# Side-chain swaps in a minibinder for LALA0S04e07316g1_1

The target is LALA0S04e07316g1_1 from Lachancea, or possibly one domain of it: MAIQQDFNKRPFETEFGTDSQRKRFRSPNDAAGTSLRRKVVLPVFEPSGILALETHNKEGIQLLHTEPQDSISPQSFYKKYSLPLRKQTHFQAVLYRDSDENYLVQYNLLDRTNYLIGRKLNPDDEPSQQDENSEVVLADIPIPEETCSKQHCVIQFRNKNDQLKAYVIDLDSSNGTLLNDVALPRARYVELKNQDVIRFSTHDSDSDYFLVFTSA

The starting design is a 93-residue minibinder: SAQEALAAGVSPADLLLDRLRRRGMAAGAEEIERMEPADRAEFELRLQVLRVRYEKPMRRGEATEEEFMEALMSAYERFMPIYRERRRARGEQ

Modelled complex:
């Protein structure tokens, strides 16, 4: 007999909104009206320091996600608790297109505390990043789906009572996030379990890609 | 049914193991159960992708549960030679 309630019994975490109220910058292009500290994913090349953190938007990068206090990367967790390899959970996010039998990209989730999932930038936008005038935040897991928001959702790793757990949080995306075909609440953490399937729109016609989370 | 089992949290891998045993292929089921974690995770992911692809067609009546189970069996038949070759390349038995 299988337990049908696992997904429905998951606790929701409260969104981190309070810190953003203390130091606000308003950007004319920021629909949320909240100024956050920048979160920038550096390209494979080693861009120079602060210049690599700037955006083409001259008013700075608006990051929608603020990490919880108990954030930790899997790598740091294994080191903190001295876990031998056989006790280490291996986390991956695997990107598929509905029309393809094989995966497109496999992301090992090890060295970061969180992974931003967002729309893949077209090649023309990427040169702006190299010119220090980039307008966009680079997603850690880019989705080649036009209806995916640039900052769509985040996979966040947390140390909960000395246990490493992964969560997904929808960043109030334009088209919503599905977890196993159930719409996620906006801006609330939902725990990820092995083989969970994430889609980046609640509309079937807008969803040609899905991400499978694995924790083995 | 397979759809009811999936909704209740039974994995596609467990459905496959059950089908293998019911068809007298217990040795195949045991080989899957003995896979090292990385190989097992890769195989289970292939089965989960099939679940995703069959879920809507099965709800719409465009595919049957038997077609889904046959897809799982086909994935098993295709993966096992790959897995065995990888084991040989690693010097494992």
């Amino acid at each position: 007999m299988a337990i049908q309630q696992d997904f429905n019994k998951r606790p929701f975490e409260t969104e981190f909104g309070t810190d953003s109220q203390r130091k606000r910058f308003r950007s004319p292009n920021d629909a949320a009206g909240t100024s956050l500290r920048r979160k920038v994913v550096l390209p494979v090349f080693e861009p120079s320091g602060i210049l690599a953190l700037e955006t083409h938007n001259k008013e700075g990068i608006q990051l929608l996600h603020t990490e919880p206090q108990d954030s930790i990367s899997p790598q740091s967790f294994y080191k903190k608790y001295s876990l031998p390899l056989r006790k280490q959970t291996h986390f991956q996010a695997v990107l598929y297109r509905d029309s393809d039998e094989n995966y497109l990209v496999q992301y090992n989730l090890l060295d970061r505390t969180n992974y931003l999932i967002g729309r893949k930038l077209n090649p023309d936008d990427e040169p702006s990043q190299q010119d220090e005038n980039s307008e966009v935040v680079l997603a850690d897991i880019p989705i080649p789906e036009e209806t995916c928001s640039k900052q769509h959702c985040v996979i966040q790793f947390r140390n909960k009572n000395d246990q490493l757990k992964a969560y997904v949080i929808d960043l109030d995306s334009s088209n919503g996030t599905l977890l196993n075909d159930v719409a996620l609440p906006r801006a609330r953490y939902v725990e990820l379990k092995n083989q969970d399937v994430i889609r980046f729109s609640t509309h079937d016609s807008d969803s040609d890609y899905f991400l499978v989370f694995t924790s083995a | 049914s397979a759809q009811e089992a999936l909704a209740a949290g039974v994995s596609p891998a467990d459905l496959l193991l059950d089908r293998l045993r019911r068809r007298g292929m217990a040795a195949g089921a045991e080989e899957i159960e003995r896979m090292e974690p990385a190989d097992r995770a890769e195989f289970e992911l292939r089965l989960q992708v099939l679940r995703v692809r069959y879920e809507k067609p099965m709800r719409r009546g465009e595919a049957t549960e038997e077609e889904f189970m046959e897809a799982l069996m086909s994935a098993y038949e295709r993966f096992m030679p790959i897995y065995r070759e990888r084991r040989r390349a690693r010097g494992e038995q």

The site combines strand residues of the target (Val94, Tyr96, Gln195, Val197, Arg199, Phe210, Val212) with an acidic border (Asp98, Asp100, Glu101, Asp181, Asp204). The binder meets it mainly through helix 4, with Arg78 reaching in from helix 5. All structures and binding effects described here come from computation, not experiment. Each variant is made from, and compared with, the best design so far, called the parent sequence.

## 1. L45E

Leu45, in the binder's helix 4, rests against the target's Val94, Tyr96 and Val212. Swapping it for glutamate is predicted to be very harmful, and the starting design remains the parent sequence. The variant cannot be placed reliably on the target, probably because a carboxylate is costly to bury among nonpolar side chains.

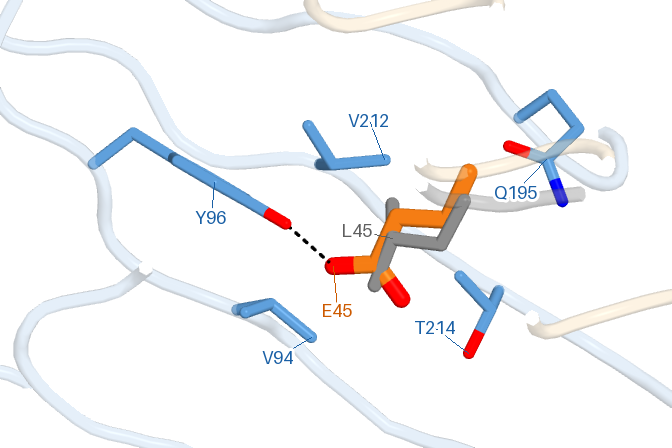
L45E beside target Val94, Tyr96 and Val212, with the old side chain in gray, the new one in orange and target residues in blue. Throughout, dashed lines are the polar contacts of just the one model drawn; the description keeps to bonds found in a majority of the models.

## 2. A7V + E55P

The binder's Ala7, in helix 1, has no lasting contact with the target, while Glu55 in helix 4 lies near the like-charged target Asp181. The variant scores below the parent sequence and is dropped. Its binding mode is uncertain. Proline removes a possible repulsion but may distort the helix, although the two swaps cannot be judged separately.

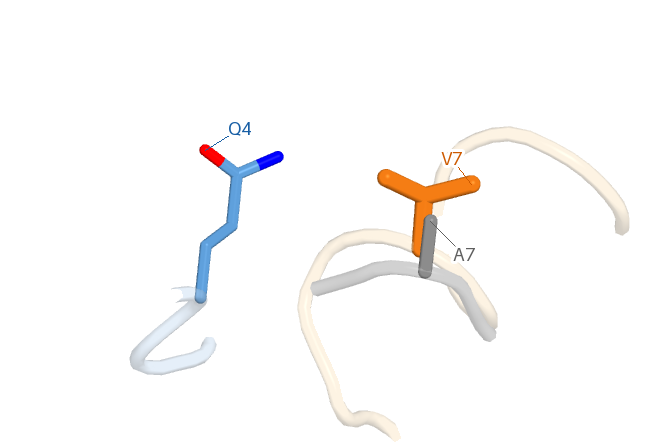
A7V near target Gln4, with the variant superposed on the earlier design's pose.

## 3. A8I + V52I

Binder Ala8 makes no consistent contact, whereas Val52 lies against the target's Val197 and Phe210. This variant is a poorer predicted binder and is set aside. No dependable pose emerges. Isoleucine's extra carbon might crowd position 52, but the swap in helix 1 could also be responsible.

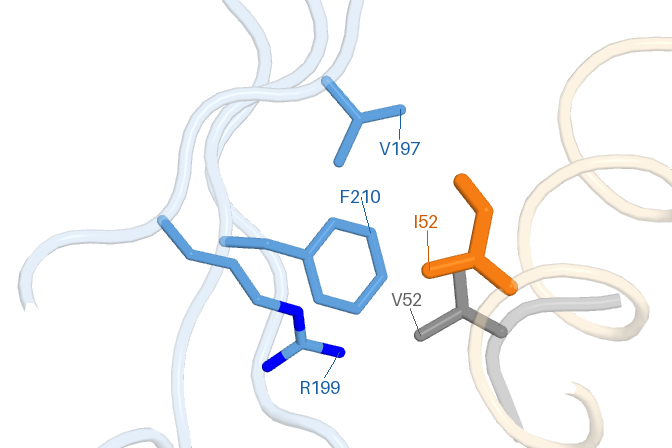
V52I with target Val197, Arg199 and Phe210.

## 4. P57R

Pro57 sits in the binder's helix 4 without engaging the target. Arginine here is predicted to be helpful, and the variant becomes the parent sequence.

Arg57 makes no lasting contact either, but the pose shifts. Binder Lys56 trades its salt bridge to target Asp204 for one to Asp98, gains a hydrogen bond to the Ser207 backbone and approaches the like-charged Arg199. Binder Leu45 loses touch with target Tyr96. The benefit seems indirect: removing proline may let the helix settle differently.

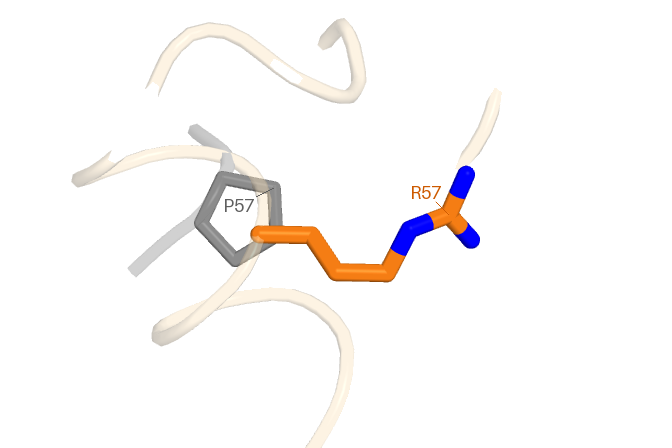
P57R, with no target residue near enough to be drawn.

## 5. L45F

In the new parent sequence, Leu45 leans on the target's Val212. The phenylalanine variant scores far below it and is discarded. No convincing complex is obtained, which suggests that being nonpolar is not enough here and that a rigid ring fits the patch less well than leucine.

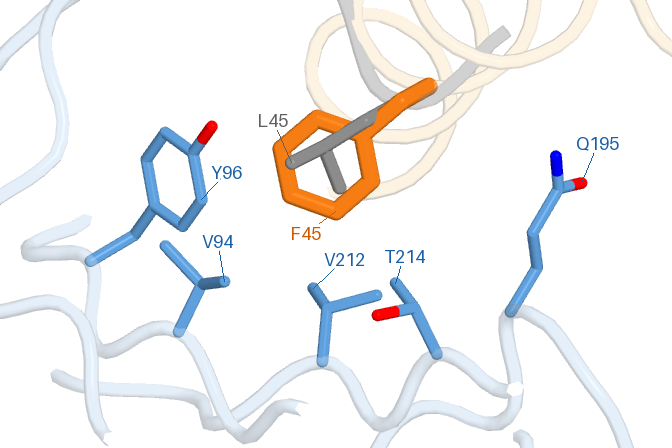
L45F among target Val94, Tyr96, Val212 and Thr214.

## 6. A7R

Arginine replaces the binder's Ala7, which lies outside the interface. The swap is predicted to be harmless but brings no clear gain, so it is not kept. Arg7 finds no regular partner, although the pose moves and binder Arg53 stops lying against target Glu101.

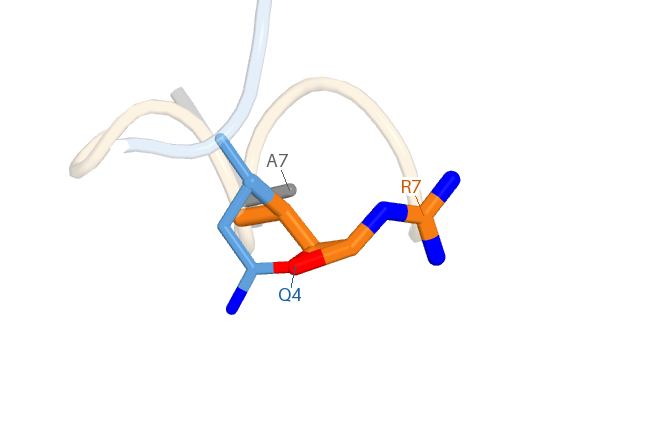
A7R near target Gln4, with the old binder superposed on the new pose.

## 7. V49L + R59F

Both positions belong to the binder's helix 4: Val49 touches target Tyr96 and Phe210, and Arg59 forms a salt bridge with Asp204. The variant is a much poorer predicted binder, and the parent sequence stands. Its position on the target is unresolved. Crowding at 49 and loss of the charge pair at 59 are both plausible causes.

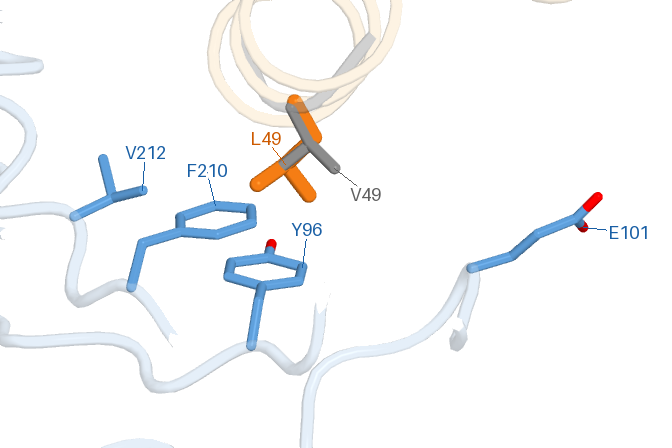
V49L with target Tyr96, Glu101 and Phe210, the variant overlaid on the earlier design's pose.

## 8. L45E

Glutamate again replaces binder Leu45, now in the P57R background, where the leucine contacts target Val212. The swap is predicted to be strongly harmful and is rejected. Once more there is no trustworthy pose, so the apparent intolerance of charge here holds in both backgrounds.

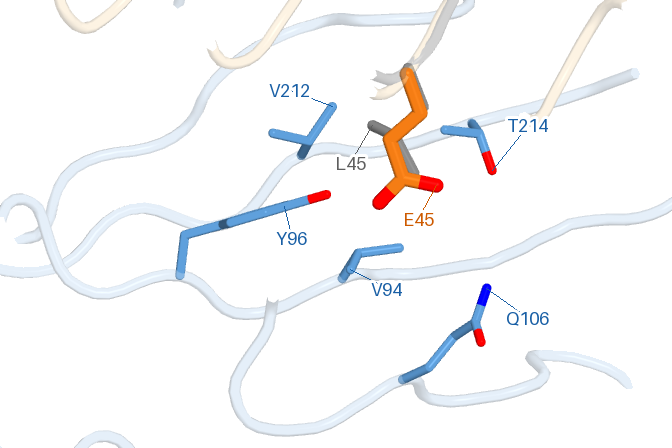
L45E by target Val94, Tyr96 and Val212, the variant overlaid on the earlier design's pose.

## 9. K56Q

The binder's Lys56 pairs with target Asp98, hydrogen-bonds to the Ser207 backbone and sits near Arg199. With glutamine in its place, the variant scores far below the parent sequence and is not retained.

Gln56 only grazes Arg199, while binder Arg59 gains a salt bridge with target Asp181. The lysine's interactions are evidently worth more than relief from its like-charged neighbour.

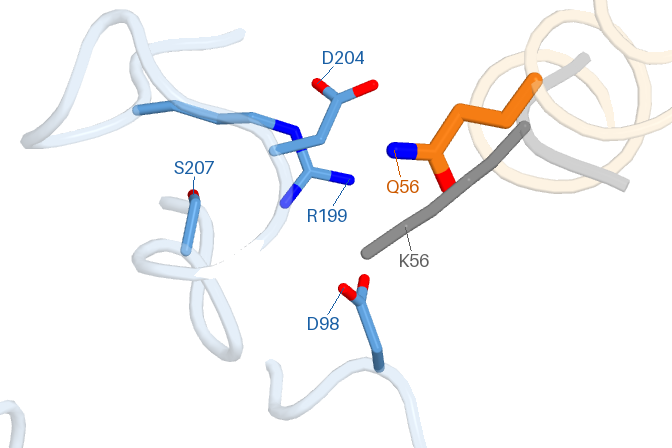
K56Q with target Asp98, Arg199, Asp204 and Ser207.

## 10. V49M

Binder Val49, which meets the target's Tyr96 and Phe210, becomes methionine. This is a far poorer predicted binder, leaving the parent sequence unchanged. The complex cannot be modelled with confidence. Because this swap stands alone, it supports the idea that a longer side chain, even a flexible one, lacks room against these rings.

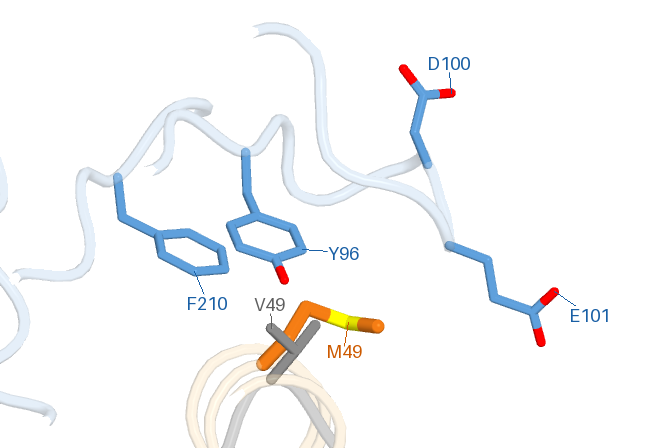
V49M with target Tyr96, Glu101 and Phe210.

## 11. V52T + K56R

Binder Val52 contacts target Val197 and Phe210, and Lys56 bonds to Asp98 and the Ser207 backbone. Together the swaps are predicted to be harmful, and neither is kept.

Thr52 retains Phe210 but loses Val197. Arg56 preserves the lysine's bonds, lies against Arg199 and Asp204, and hydrogen-bonds to the Asp204 backbone. Elsewhere, binder Leu45, Arg59 and Arg60 gain contacts with target Thr214, Asp181 and Asp204, respectively. Extra contacts thus do not guarantee improvement. A hydroxyl in a nonpolar spot or a bulkier cation beside Arg199 could account for the decline.

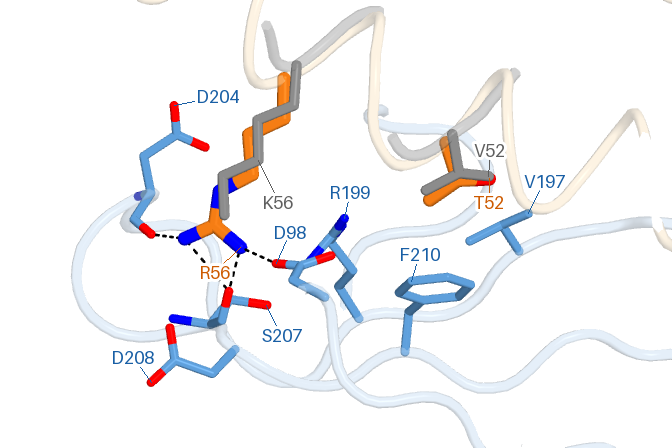
V52T + K56R with target Asp98, Val197, Arg199, Asp204 and Phe210.

## 12. A7R + R53I

The binder's Ala7 has no regular partner. Arg53, in helix 4, hydrogen-bonds to the backbone of target Asp98 and Asp100 and lies against Asp100 and Glu101. The variant scores far above the parent sequence and replaces it, carrying both swaps forward.

Arg7 stays out of the interface, while Ile53 nestles against target Asp98, Glu101 and Phe210. Binder Val49 and Leu50 now reach Glu101, and Leu45 reaches Thr214. Since A7R alone made little difference, R53I is the likely source of the gain. Despite the surrounding acids, a compact nonpolar group that covers Phe210 appears to suit this position better than arginine.

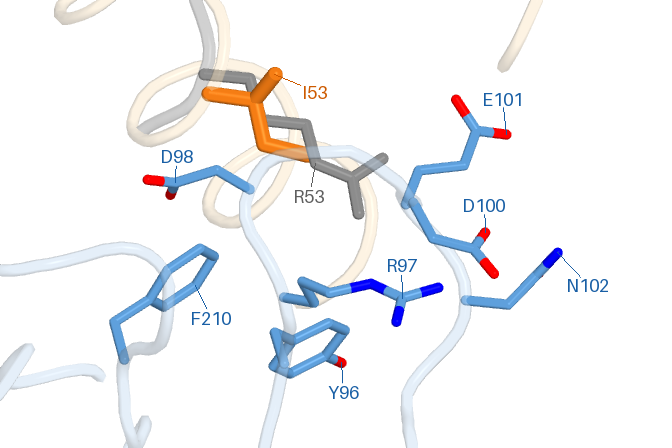
R53I with target Asp98, Asp100, Glu101 and Phe210.

## 13. R60H

Arg60, in the binder's helix 4, donates a hydrogen bond to the backbone of target Asp204. Histidine is predicted to be harmless, scoring about level with the parent sequence, which is retained. His60 merely brushes Asp204, so this peripheral hydrogen bond seems dispensable.

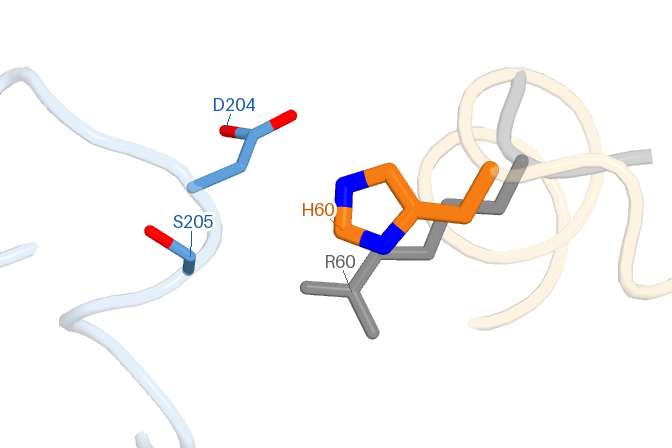
R60H beside target Asp204 and Ser205.

## 14. L50N

The binder's Leu50 rests against target Glu101. With asparagine there, predicted binding is essentially unchanged, and the leucine stays. Asn50 hydrogen-bonds to the same glutamate, so a polar interaction can apparently stand in for the nonpolar contact.

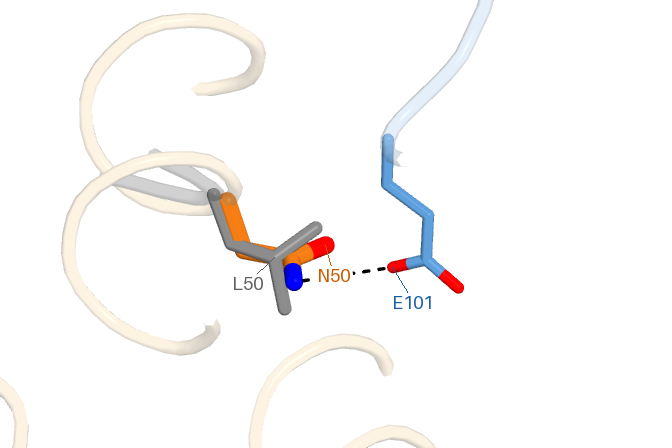
L50N beside target Glu101, with the old binder superposed on the new pose.

## 15. I53P + R78E

Binder Ile53 touches target Asp98, Glu101 and Phe210, while Arg78 in helix 5 forms a salt bridge with Glu101. This pair of swaps is predicted to be very harmful and is dropped.

Pro53 keeps Asp98 and Phe210, but Glu78 has no partner, and binder positions 49, 50 and 53 all lose Glu101. In the shifted pose, binder Leu45 leaves target Val212 for Gln195, which also bonds to the backbone of binder Ala41. Helix distortion by proline and repulsion between the glutamates may each contribute.

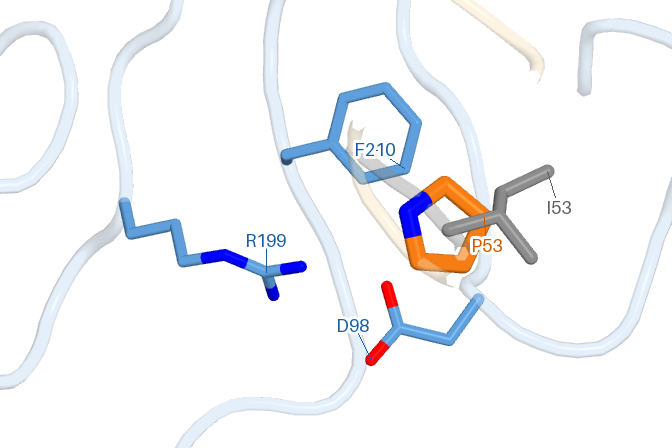
I53P with target Asp98, Arg199 and Phe210, the old binder overlaid on the new pose.

## 16. V49A

The binder's Val49 now contacts target Tyr96 and Glu101. Trimming it to alanine gives a better predicted binder, which becomes the parent sequence.

Ala49 touches Tyr96 and Phe210, and binder Leu45 exchanges target Thr214 for Val94. A methyl group may let the helix sit more snugly on the aromatic rings, consistent with the poor results of the variants bearing leucine or methionine here.

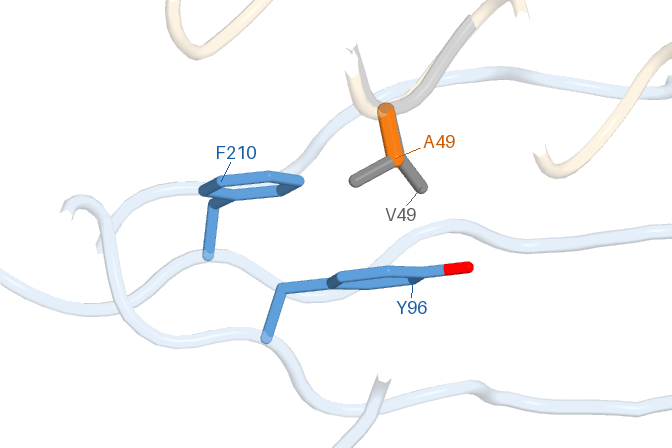
V49A with target Tyr96 and Phe210, the old binder overlaid on the new pose.

## 17. R7A

Binder Arg7, which has no lasting hold on the target, reverts to alanine. The variant scores about the same as the parent sequence, so arginine remains. Ala7 is equally disengaged, strengthening the inference that the gain in variant 12 came from R53I.

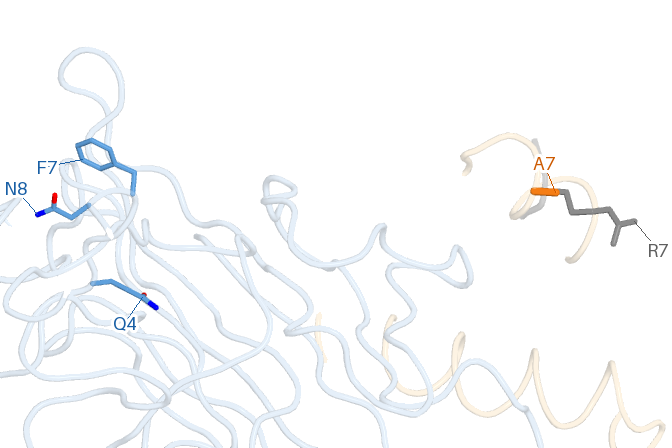
R7A near target Gln4, Phe7 and Asn8.

## 18. K56E

The binder's Lys56 pairs with target Asp98 and hydrogen-bonds to the backbone of Asp204 and Ser207, close to Arg199. Reversing its charge yields a far poorer predicted binder, which is rejected.

Glu56 holds no target residue consistently, and the pose shifts. Although Arg199 might have offered a partner, the nearby acids and backbone carbonyls appear to call for a positively charged hydrogen-bond donor.

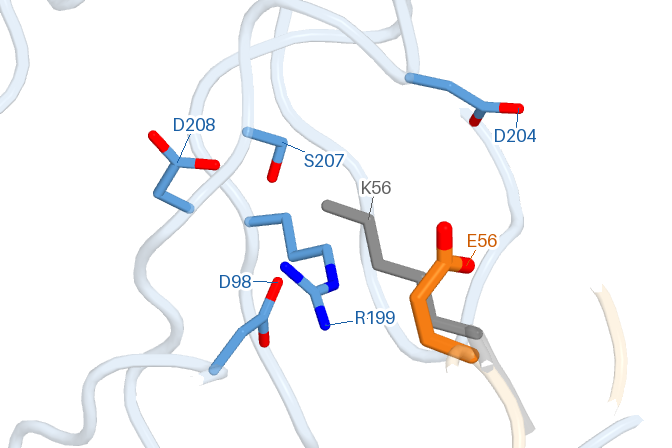
K56E with target Asp98, Arg199, Asp204 and Ser207.

## What the target wants from a binder

The best design is variant 16, which carries A7R + V49A + R53I + P57R: SAQEALRAGVSPADLLLDRLRRRGMAAGAEEIERMEPADRAEFELRLQALRVIYEKRMRRGEATEEEFMEALMSAYERFMPIYRERRRARGEQ

It scores far above the starting design, and its interface is predicted with confidence.

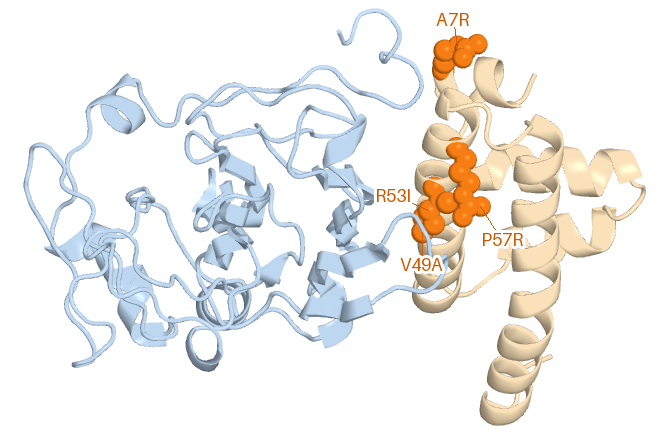
The final complex, with the target in pale blue, the binder in pale orange and side chains that differ from the start as orange spheres.

The predictions favor a helix with a closely fitted nonpolar face. On the binder, this means leucine at 45 against target Val94, Tyr96 and Val212, a small alanine at 49 against Tyr96 and Phe210, and isoleucine at 53 between Phe210 and the acidic loop. Valine at 52, against Val197 and Phe210, was never bettered, though it was changed only in paired swaps. Binder Gln48 hydrogen-bonds to the target's Gln195 backbone and remains untested.

At the acidic border, the predictions favor lysine at binder position 56, facing target Asp98 and the backbone of Asp204 and Ser207. Binder Arg59 and Arg78 pair with target Asp204 and Glu101, respectively, but their individual worth is not isolated. Position 57 does better with arginine than proline, apparently indirectly, while positions 7, 50 and 60 tolerate the alternatives tried singly.

The swaps to avoid, on these predictions, are an acid or an aromatic ring at 45, a longer side chain at 49, a neutral or acidic residue at 56, and probably proline within helix 4.